# Editing a nanobody against HypA

HypA, here from Bacillota, is a maturation factor that helps deliver nickel to hydrogenases. The site on it combines a helical face with neighbouring strands and a loop.

Target sequence: MHEYPITKRIIEISQEHANKHNAKEVKQINLVVGDYSGYVASSIELYFGIIAEGTVCENAKLNIKRVKPMLKCNECESLFVRKPFSFECPYCGGQGSPTEIGHEFYIESIEI

Starting nanobody: QVQLVESGGGLVQAGGSLRLSCAASGSISSLYTMGWYRQAPGKERELVAAISSLDSTEYADSVKGRFTISRDNAKNTVYLQMNSLKPEDTAVYYCNFRDGIGLGPGGRTDEYWGKGTPVTVSS

The two are predicted to dock like this:
């Protein structure tokens, strides 16, 4: 449900970009969605197919890159994806701390 | 990689004006957001104003009506016109560049910061 308004906004932004460049259609939208963003990529895809009909985005490919959350080791500074029930760094055994990796939600590019 | 070069800071009397500039260079995508944050001693960094490559703007409530952000598309440069300056505007002002167009509250993008330019407003 809450992915419907944001999908509509993605289409609106893409139309504005196409209009600014005098393009009659949008060919591809490249979106980055982190697993901890609070939005579900498959829901965005579903709503995009419905809402884009009759717009300049009607035939656009929606490409979604998903990003897994990562920790940063406090000792060796390596980035890693945690194992269940553990913050342990797989490279040095040190404790990992959360990062902002995995919280992404943005339009990376629009192809016209 | 994006590099940011800030200019325009300095000392000014209350009621005066300054114009900050920030030029972005390097790998600049067609979609981005640039803006200004400020940090006074002992305080957290706060958003002042932001503008996207599609010219959508955002302002902190404390500066609405006094500050204007604008963009020169050809130069990948943003400007902050600061009018009616008050002593509480005293801070280091940092240019910020984010790849892409953010879509939600707290949405993270890859982000770059300038070194900061000090602004001092005397009474």
């Amino acid at each position: 449900m809450h992915e419907y308004p944001i999908t509509k906004r993605i289409i609106e932004i893409s139309q504005e970009h196409a209009n600014k460049h005098n393009a009659k259609e949008v060919k591809q939208i490249n979106l980055v969605v982190g697993d901890y963003s609070g939005y579900v990529a498959s829901s965005i895809e579903l709503y995009f197919g419905i809402i884009a009909e009759g717009t300049v985005c009607e035939n656009a490919k929606l490409n979604i890159k998903r990003v897994k959350p990562m920790l940063k080791c406090n000792e060796c500074e390596s980035l890693f994806v945690r194992k269940p029930f553990s913050f342990e760094c797989p490279y040095c055994g040190g404790q990992g701390s959360p990062t902002e990796i995995g919280h992404e939600f943005y339009i990376e590019s629009i192809e016209i | 990689q994006v590099q940011l070069v800030e200019s325009g800071g300095g000392l000014v009397q209350a009621g005066g004006s300054l114009r900050l500039s920030c030029a972005a260079s390097g790998s600049i995508s067609s979609l981005y957001t640039m803006g200004w944050y400020r940090q006074a001693p002992g305080k957290e960094r706060e958003l002042v104003a932001a503008i996207s490559s599609l010219d959508s703007t955002e302002y902190a409530d404390s500066v609405k009506g006094r500050f204007t952000i604008s963009r020169d598309n050809a130069k990948n440069t943003v400007y902050l016109q600061m009018n009616s300056l008050k002593p509480e505007d005293t801070a280091v002002y940092y240019c910020n560049f984010r790849d892409g167009i953010g879509l939600g509250p707290g949405g993270r993008t890859d982000e770059y910061w300038g070194k900061g330019t000090p602004v001092t407003v005397s009474s």

Residues are numbered sequentially along each chain, not by an antibody scheme. All structures and binding effects here are computed, and only experiments could confirm them. Each round edits the template, meaning the best nanobody so far, and is judged against it.

## Round 1

What does Leu31Met/Ile101Phe, in CDR1 and CDR3, do to binding?

Prediction: The pair is expected to hurt. In the template, binder Leu31 rests against target His17, Ile107, Ser109 and Ile110, while binder Ile101 forms a backbone hydrogen bond with target Ile107. The variant has no reliable placement. Flexible methionine or bulky phenylalanine may fit poorly, but their effects cannot be separated.

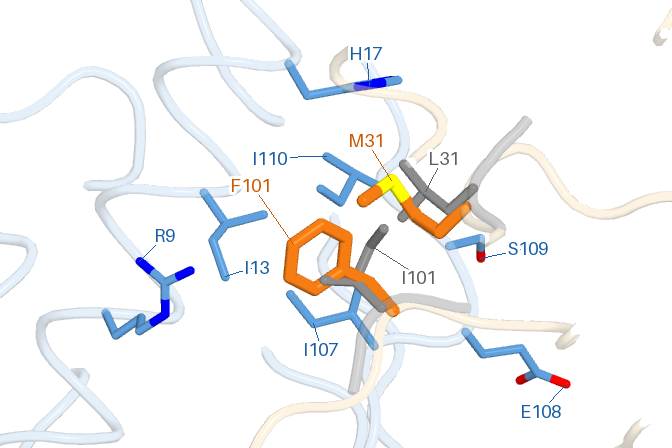
Leu31Met/Ile101Phe near target His17, Ile107 and Ile110, with old side chains gray, new ones orange and target residues blue. In every panel, a dashed line is a polar contact in that particular model; some don't hold up in repeat predictions, and the text doesn't count them.

## Round 2

How does Ser53Met/Pro105Arg, in CDR2 and CDR3, fare?

Prediction: These edits are expected to hurt binding. The backbone of binder Ser53 had hydrogen-bonded to target Lys20, and binder Pro105 only grazed target Tyr39. With no dependable model of the new complex, the cause is unclear, though removing proline could loosen the loop.

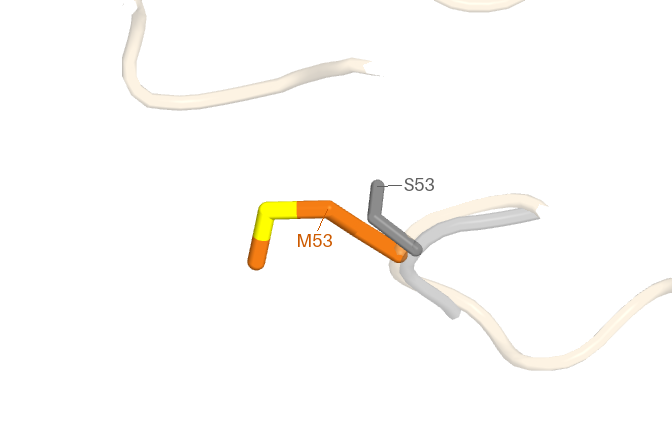
Ser53Met, with no target residue close enough to be drawn.

## Round 3

What follows from Leu31Asn/Arg108His?

Prediction: This combination is expected to hurt badly, and its position on the target is uncertain. Polar asparagine may suit binder Leu31's partly hydrophobic surroundings poorly. Binder Arg108 had touched target Glu100 and formed a salt bridge with target Glu104, which shorter, mostly neutral histidine is unlikely to reproduce. Either edit could be responsible.

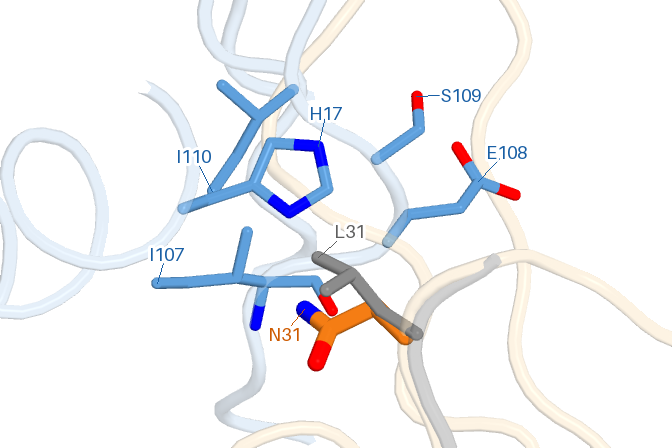
Leu31Asn, laid onto the earlier design's pose, near target His17, Ile107 and Ile110.

## Round 4

What is the effect of Ile101Val/Thr109Leu in CDR3?

Prediction: Together they are expected to help, and they enter the template. Binder Val101 keeps the backbone bond to target Ile107. Where threonine lay against target Tyr106, binder Leu109 reaches target Val32, Val67 and Glu104 and hydrogen-bonds to Tyr106 through its backbone. Binder Gly104 also gains a backbone bond with target Phe105.

Binder Arg108 trades its salt bridge for contact with target Tyr106, and CDR2 loses the Ser53 bond and its contact with target Glu16. Covering the target's valines plausibly outweighs these losses, although neither edit is tested alone.

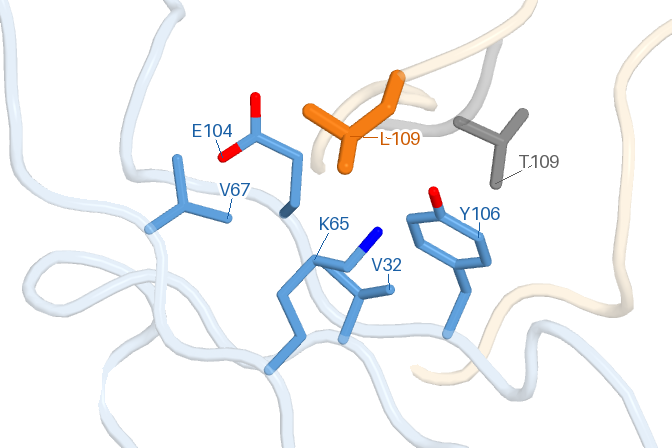
Thr109Leu near target Val32, Val67 and Tyr106, with the old binder laid onto the new pose.

## Round 5

What happens with Gly102Pro in CDR3?

Prediction: Proline is expected to hurt considerably. Like glycine, it only brushes target Phe105 and Tyr106. Elsewhere, binder Leu109 leaves the target's valines for Tyr106, and binder Arg108 loses that tyrosine. Backbone bonds from binder Ser53 and Gly107 to target Lys20 and Glu100, respectively, apparently do not compensate. Proline's restricted backbone may shift this version of the loop.

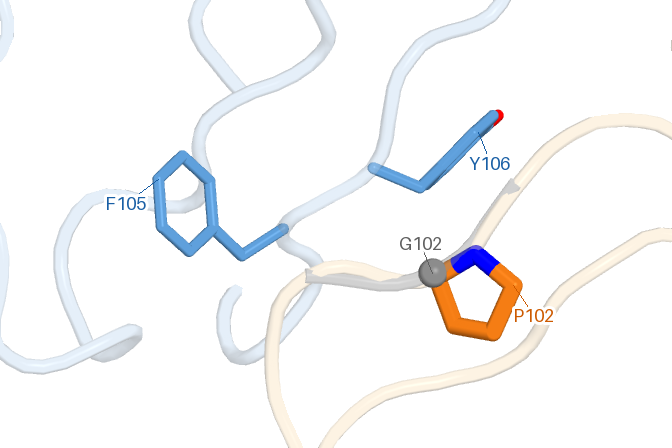
Gly102Pro beside target Phe105 and Tyr106.

## Round 6

How does binding respond to Gly106Leu in CDR3?

Prediction: The edit is expected to hurt severely. Binder Gly106 made only glancing contact with target His103 and Glu104, yet the leucine variant finds no trustworthy binding position. The loop may need glycine's flexibility, or lack room for a side chain.

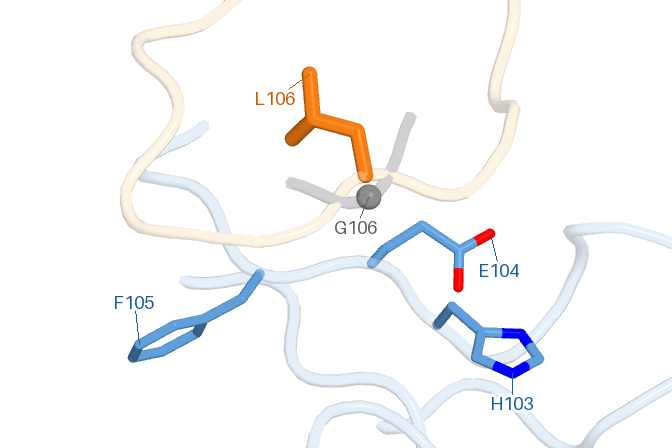
Gly106Leu near target His103, Glu104 and Phe105.

## Round 7

What does Arg98Lys/Arg108Phe in CDR3 bring?

Prediction: This pair is expected to help, and both edits are carried forward. Neither residue at binder position 98 touches the target consistently. Binder Phe108 lies against target Tyr106, as arginine did, and binder Ser53 regains its bond to target Lys20. An aromatic ring may be a better partner for tyrosine, but lysine could contribute indirectly.

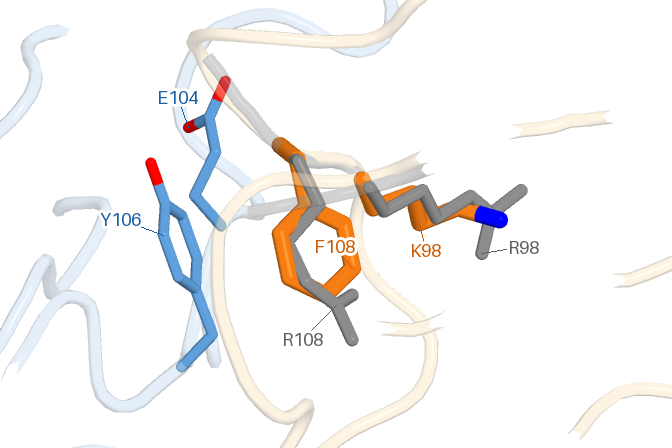
Arg98Lys/Arg108Phe, with target Glu104 and Tyr106.

## Round 8

Where does Phe108Val leave the design?

Prediction: Valine is expected to hurt greatly. Binder Phe108 rested on target Tyr106, whereas the variant cannot be placed with confidence. Hydrophobicity alone seems insufficient, perhaps because short, branched valine lacks the necessary reach.

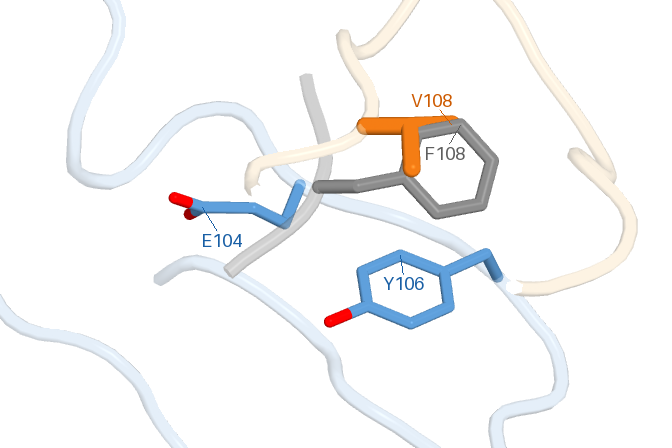
Phe108Val near target Glu104 and Tyr106.

## Round 9

What does Gly102Pro do in the current template?

Prediction: Here it is expected to help, and it is kept. Binder position 102 still only skims target Phe105 and Tyr106, so contacts do not explain the gain. Since round 5, the template has changed only by Arg98Lys/Arg108Phe. Proline may now stiffen a suitable loop shape, suggesting that an edit's value depends on the residues around it.

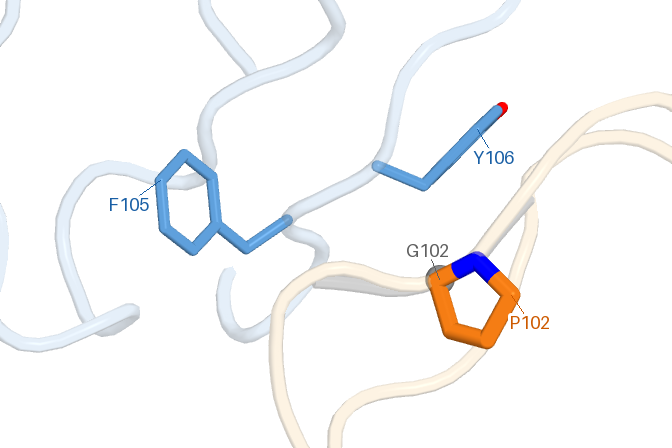
Gly102Pro next to target Phe105 and Tyr106.

## Round 10

How does Phe108Leu/Leu109Arg compare?

Prediction: A large loss is the result, with the pair expected to hurt binding. Binder Leu108 leaves target Tyr106 for target Glu100 and Ile101, with a backbone bond to target Glu104. Binder Arg109 touches Tyr106 but gives up leucine's contacts, including target Val32 and Val67. Those valines probably suit a charged side chain poorly, though the lost ring may matter too.

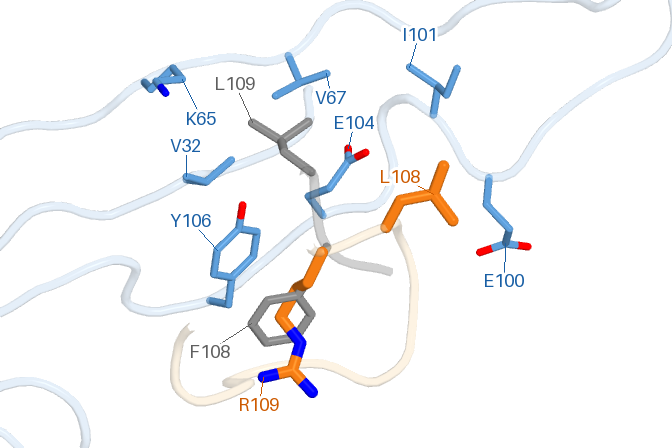
Phe108Leu/Leu109Arg among target Val32, Val67, Glu100, Glu104 and Tyr106.

## Round 11

What comes of Val101Thr?

Prediction: Threonine is expected to hurt substantially. The backbone bond to target Ile107 survives, and the contacts offer no clear explanation. Threonine resembles valine with a hydroxyl replacing a methyl, so the likely cost is placing a polar group near target Ile13 and Ile107.

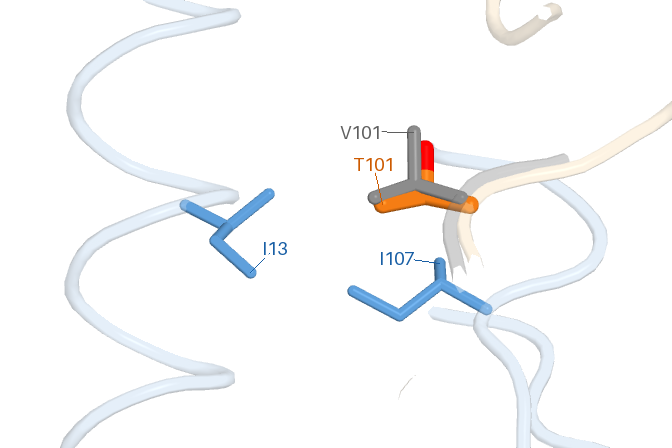
Val101Thr beside target Ile13 and Ile107.

## Round 12

What difference does Leu31Ile/Pro102Phe make?

Prediction: The two are expected to hurt markedly. Binder Ile31 keeps leucine's contacts with target His17, Ser109 and Ile110 but loses target Ile107, perhaps because it branches closer to the backbone. Binder Phe102 gives up proline's rigidity while still scarcely meeting target Phe105 and Tyr106. The blame cannot be divided.

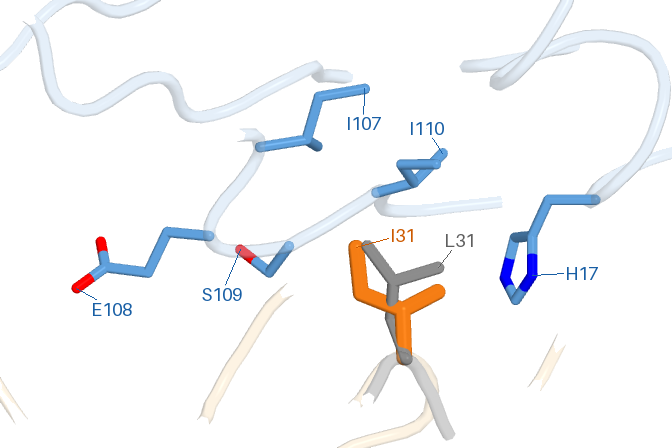
Leu31Ile near target His17, Ile107, Ser109 and Ile110.

## Round 13

What is the outcome of Ser52Thr/Asp99Pro, in CDR2 and CDR3?

Prediction: The edits are expected to help, and the template adopts both. Binder position 52 has no lasting target contact before or after. Binder Pro99 grazes target Tyr106 and Glu108, much as aspartate did, and binder Asp110 no longer sits close to the like-charged Glu108. Less repulsion or a stiffer loop could explain the gain, but neither edit is isolated.

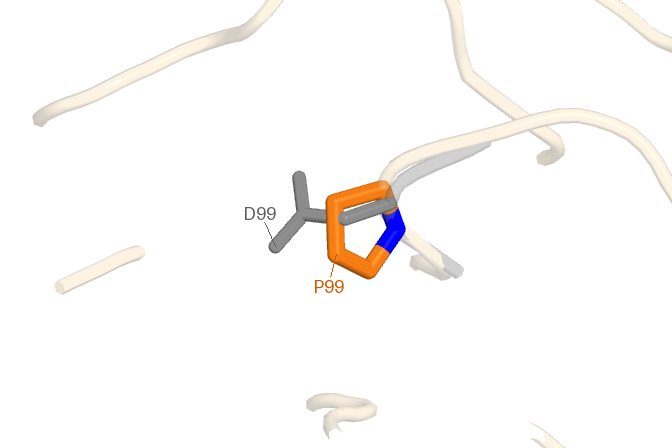
Asp99Pro, with no target residue near enough to be drawn.

## Round 14

How does the design take Leu103Ala in CDR3?

Prediction: Alanine is expected to hurt. Binder Leu103 contacts target Ile6, Ile10, Phe105, Tyr106 and Ile107. Alanine retains the aromatic contacts and the backbone bond to Phe105 but no longer reaches the isoleucines, probably leaving hydrophobic space unfilled.

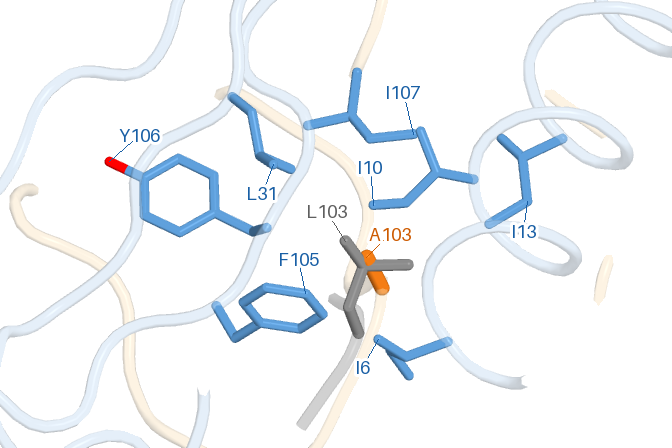
Leu103Ala among target Ile6, Ile10, Phe105, Tyr106 and Ile107.

## Round 15

What results from Gly107Glu/Phe108Ser in CDR3?

Prediction: This variant's edits are expected to hurt heavily. Binder Gly107 brushed target Glu104, Phe105 and Tyr106, while glutamate brushes only the similarly charged Glu104. Binder Ser108 still touches Tyr106 but offers far less surface than a ring. Repulsion, lost flexibility and thinner packing are all possible causes.

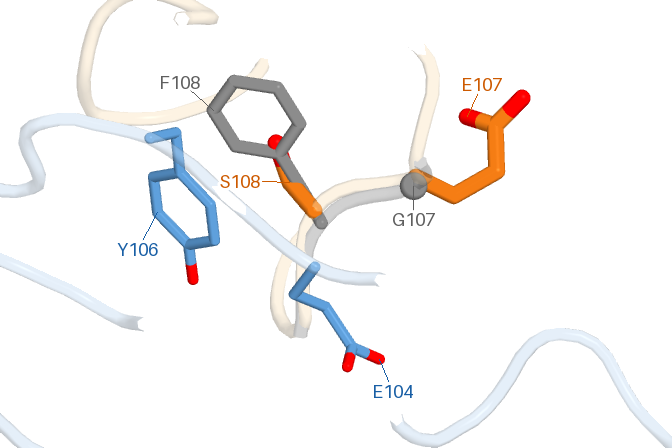
Gly107Glu/Phe108Ser near target Glu104 and Tyr106.

## Round 16

What does Phe108Tyr do?

Prediction: Binding is expected to stay about the same, so phenylalanine remains. Binder Tyr108 keeps the contact with target Tyr106, although binder Leu109 loses touch with target Glu104. The ring appears to matter more than the added hydroxyl.

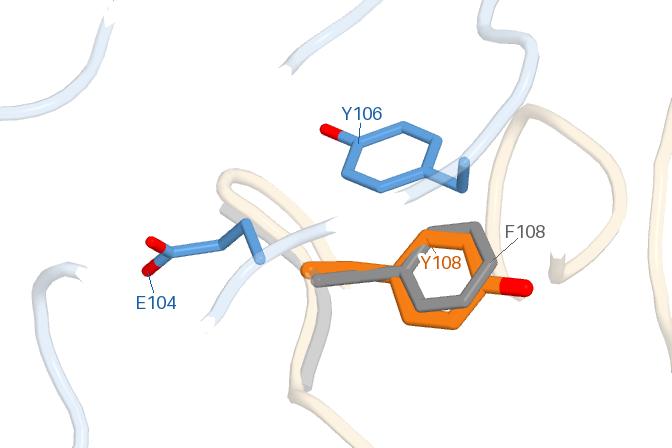
Phe108Tyr beside target Glu104 and Tyr106.

## The resulting design

The best design is the round 13 template, carrying Ser52Thr/Arg98Lys/Asp99Pro/Ile101Val/Gly102Pro/Arg108Phe/Thr109Leu. It is predicted to bind far better than the starting nanobody, with a confidently modelled interface.

Final nanobody: QVQLVESGGGLVQAGGSLRLSCAASGSISSLYTMGWYRQAPGKERELVAAITSLDSTEYADSVKGRFTISRDNAKNTVYLQMNSLKPEDTAVYYCNFKPGVPLGPGGFLDEYWGKGTPVTVSS

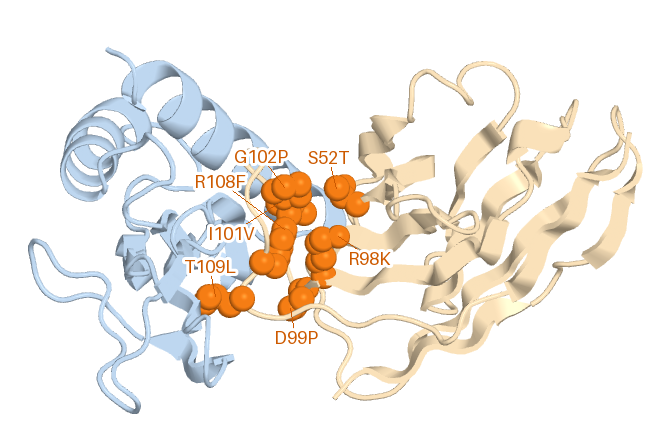
The whole final complex, with the target pale blue, the binder pale orange and side chains that differ from the start as orange spheres.

## What HypA wants from a binder

The predictions favor a CDR3 that bonds through its backbone to target Phe105 and Ile107, using binder positions 101, 103 and 104, and covers the hydrophobic surfaces nearby. The preferred binder side chains are nonpolar valine at 101, leucine at 103 reaching the helical isoleucines, and phenylalanine or tyrosine at 108 against target Tyr106. Leucine at 109 covers target Val32 and Val67, though its support comes from paired edits.

Outside CDR3, binder Leu31 lies against target His17 and the strand, and every replacement, always in a pair, fares worse. Binder Ser53, Leu54 and Asp55 engage the helix, with Asp55 forming a salt bridge to target Lys20.

The models argue against a polar residue at binder position 101, small ones at 103 or 108, and bulk at Gly106. Less certainly, they disfavor glutamate at 107 and arginine at 109. Proline at 102 is favored only once Lys98 and Phe108 are in place, so edits that shape the loop need judging in their own context.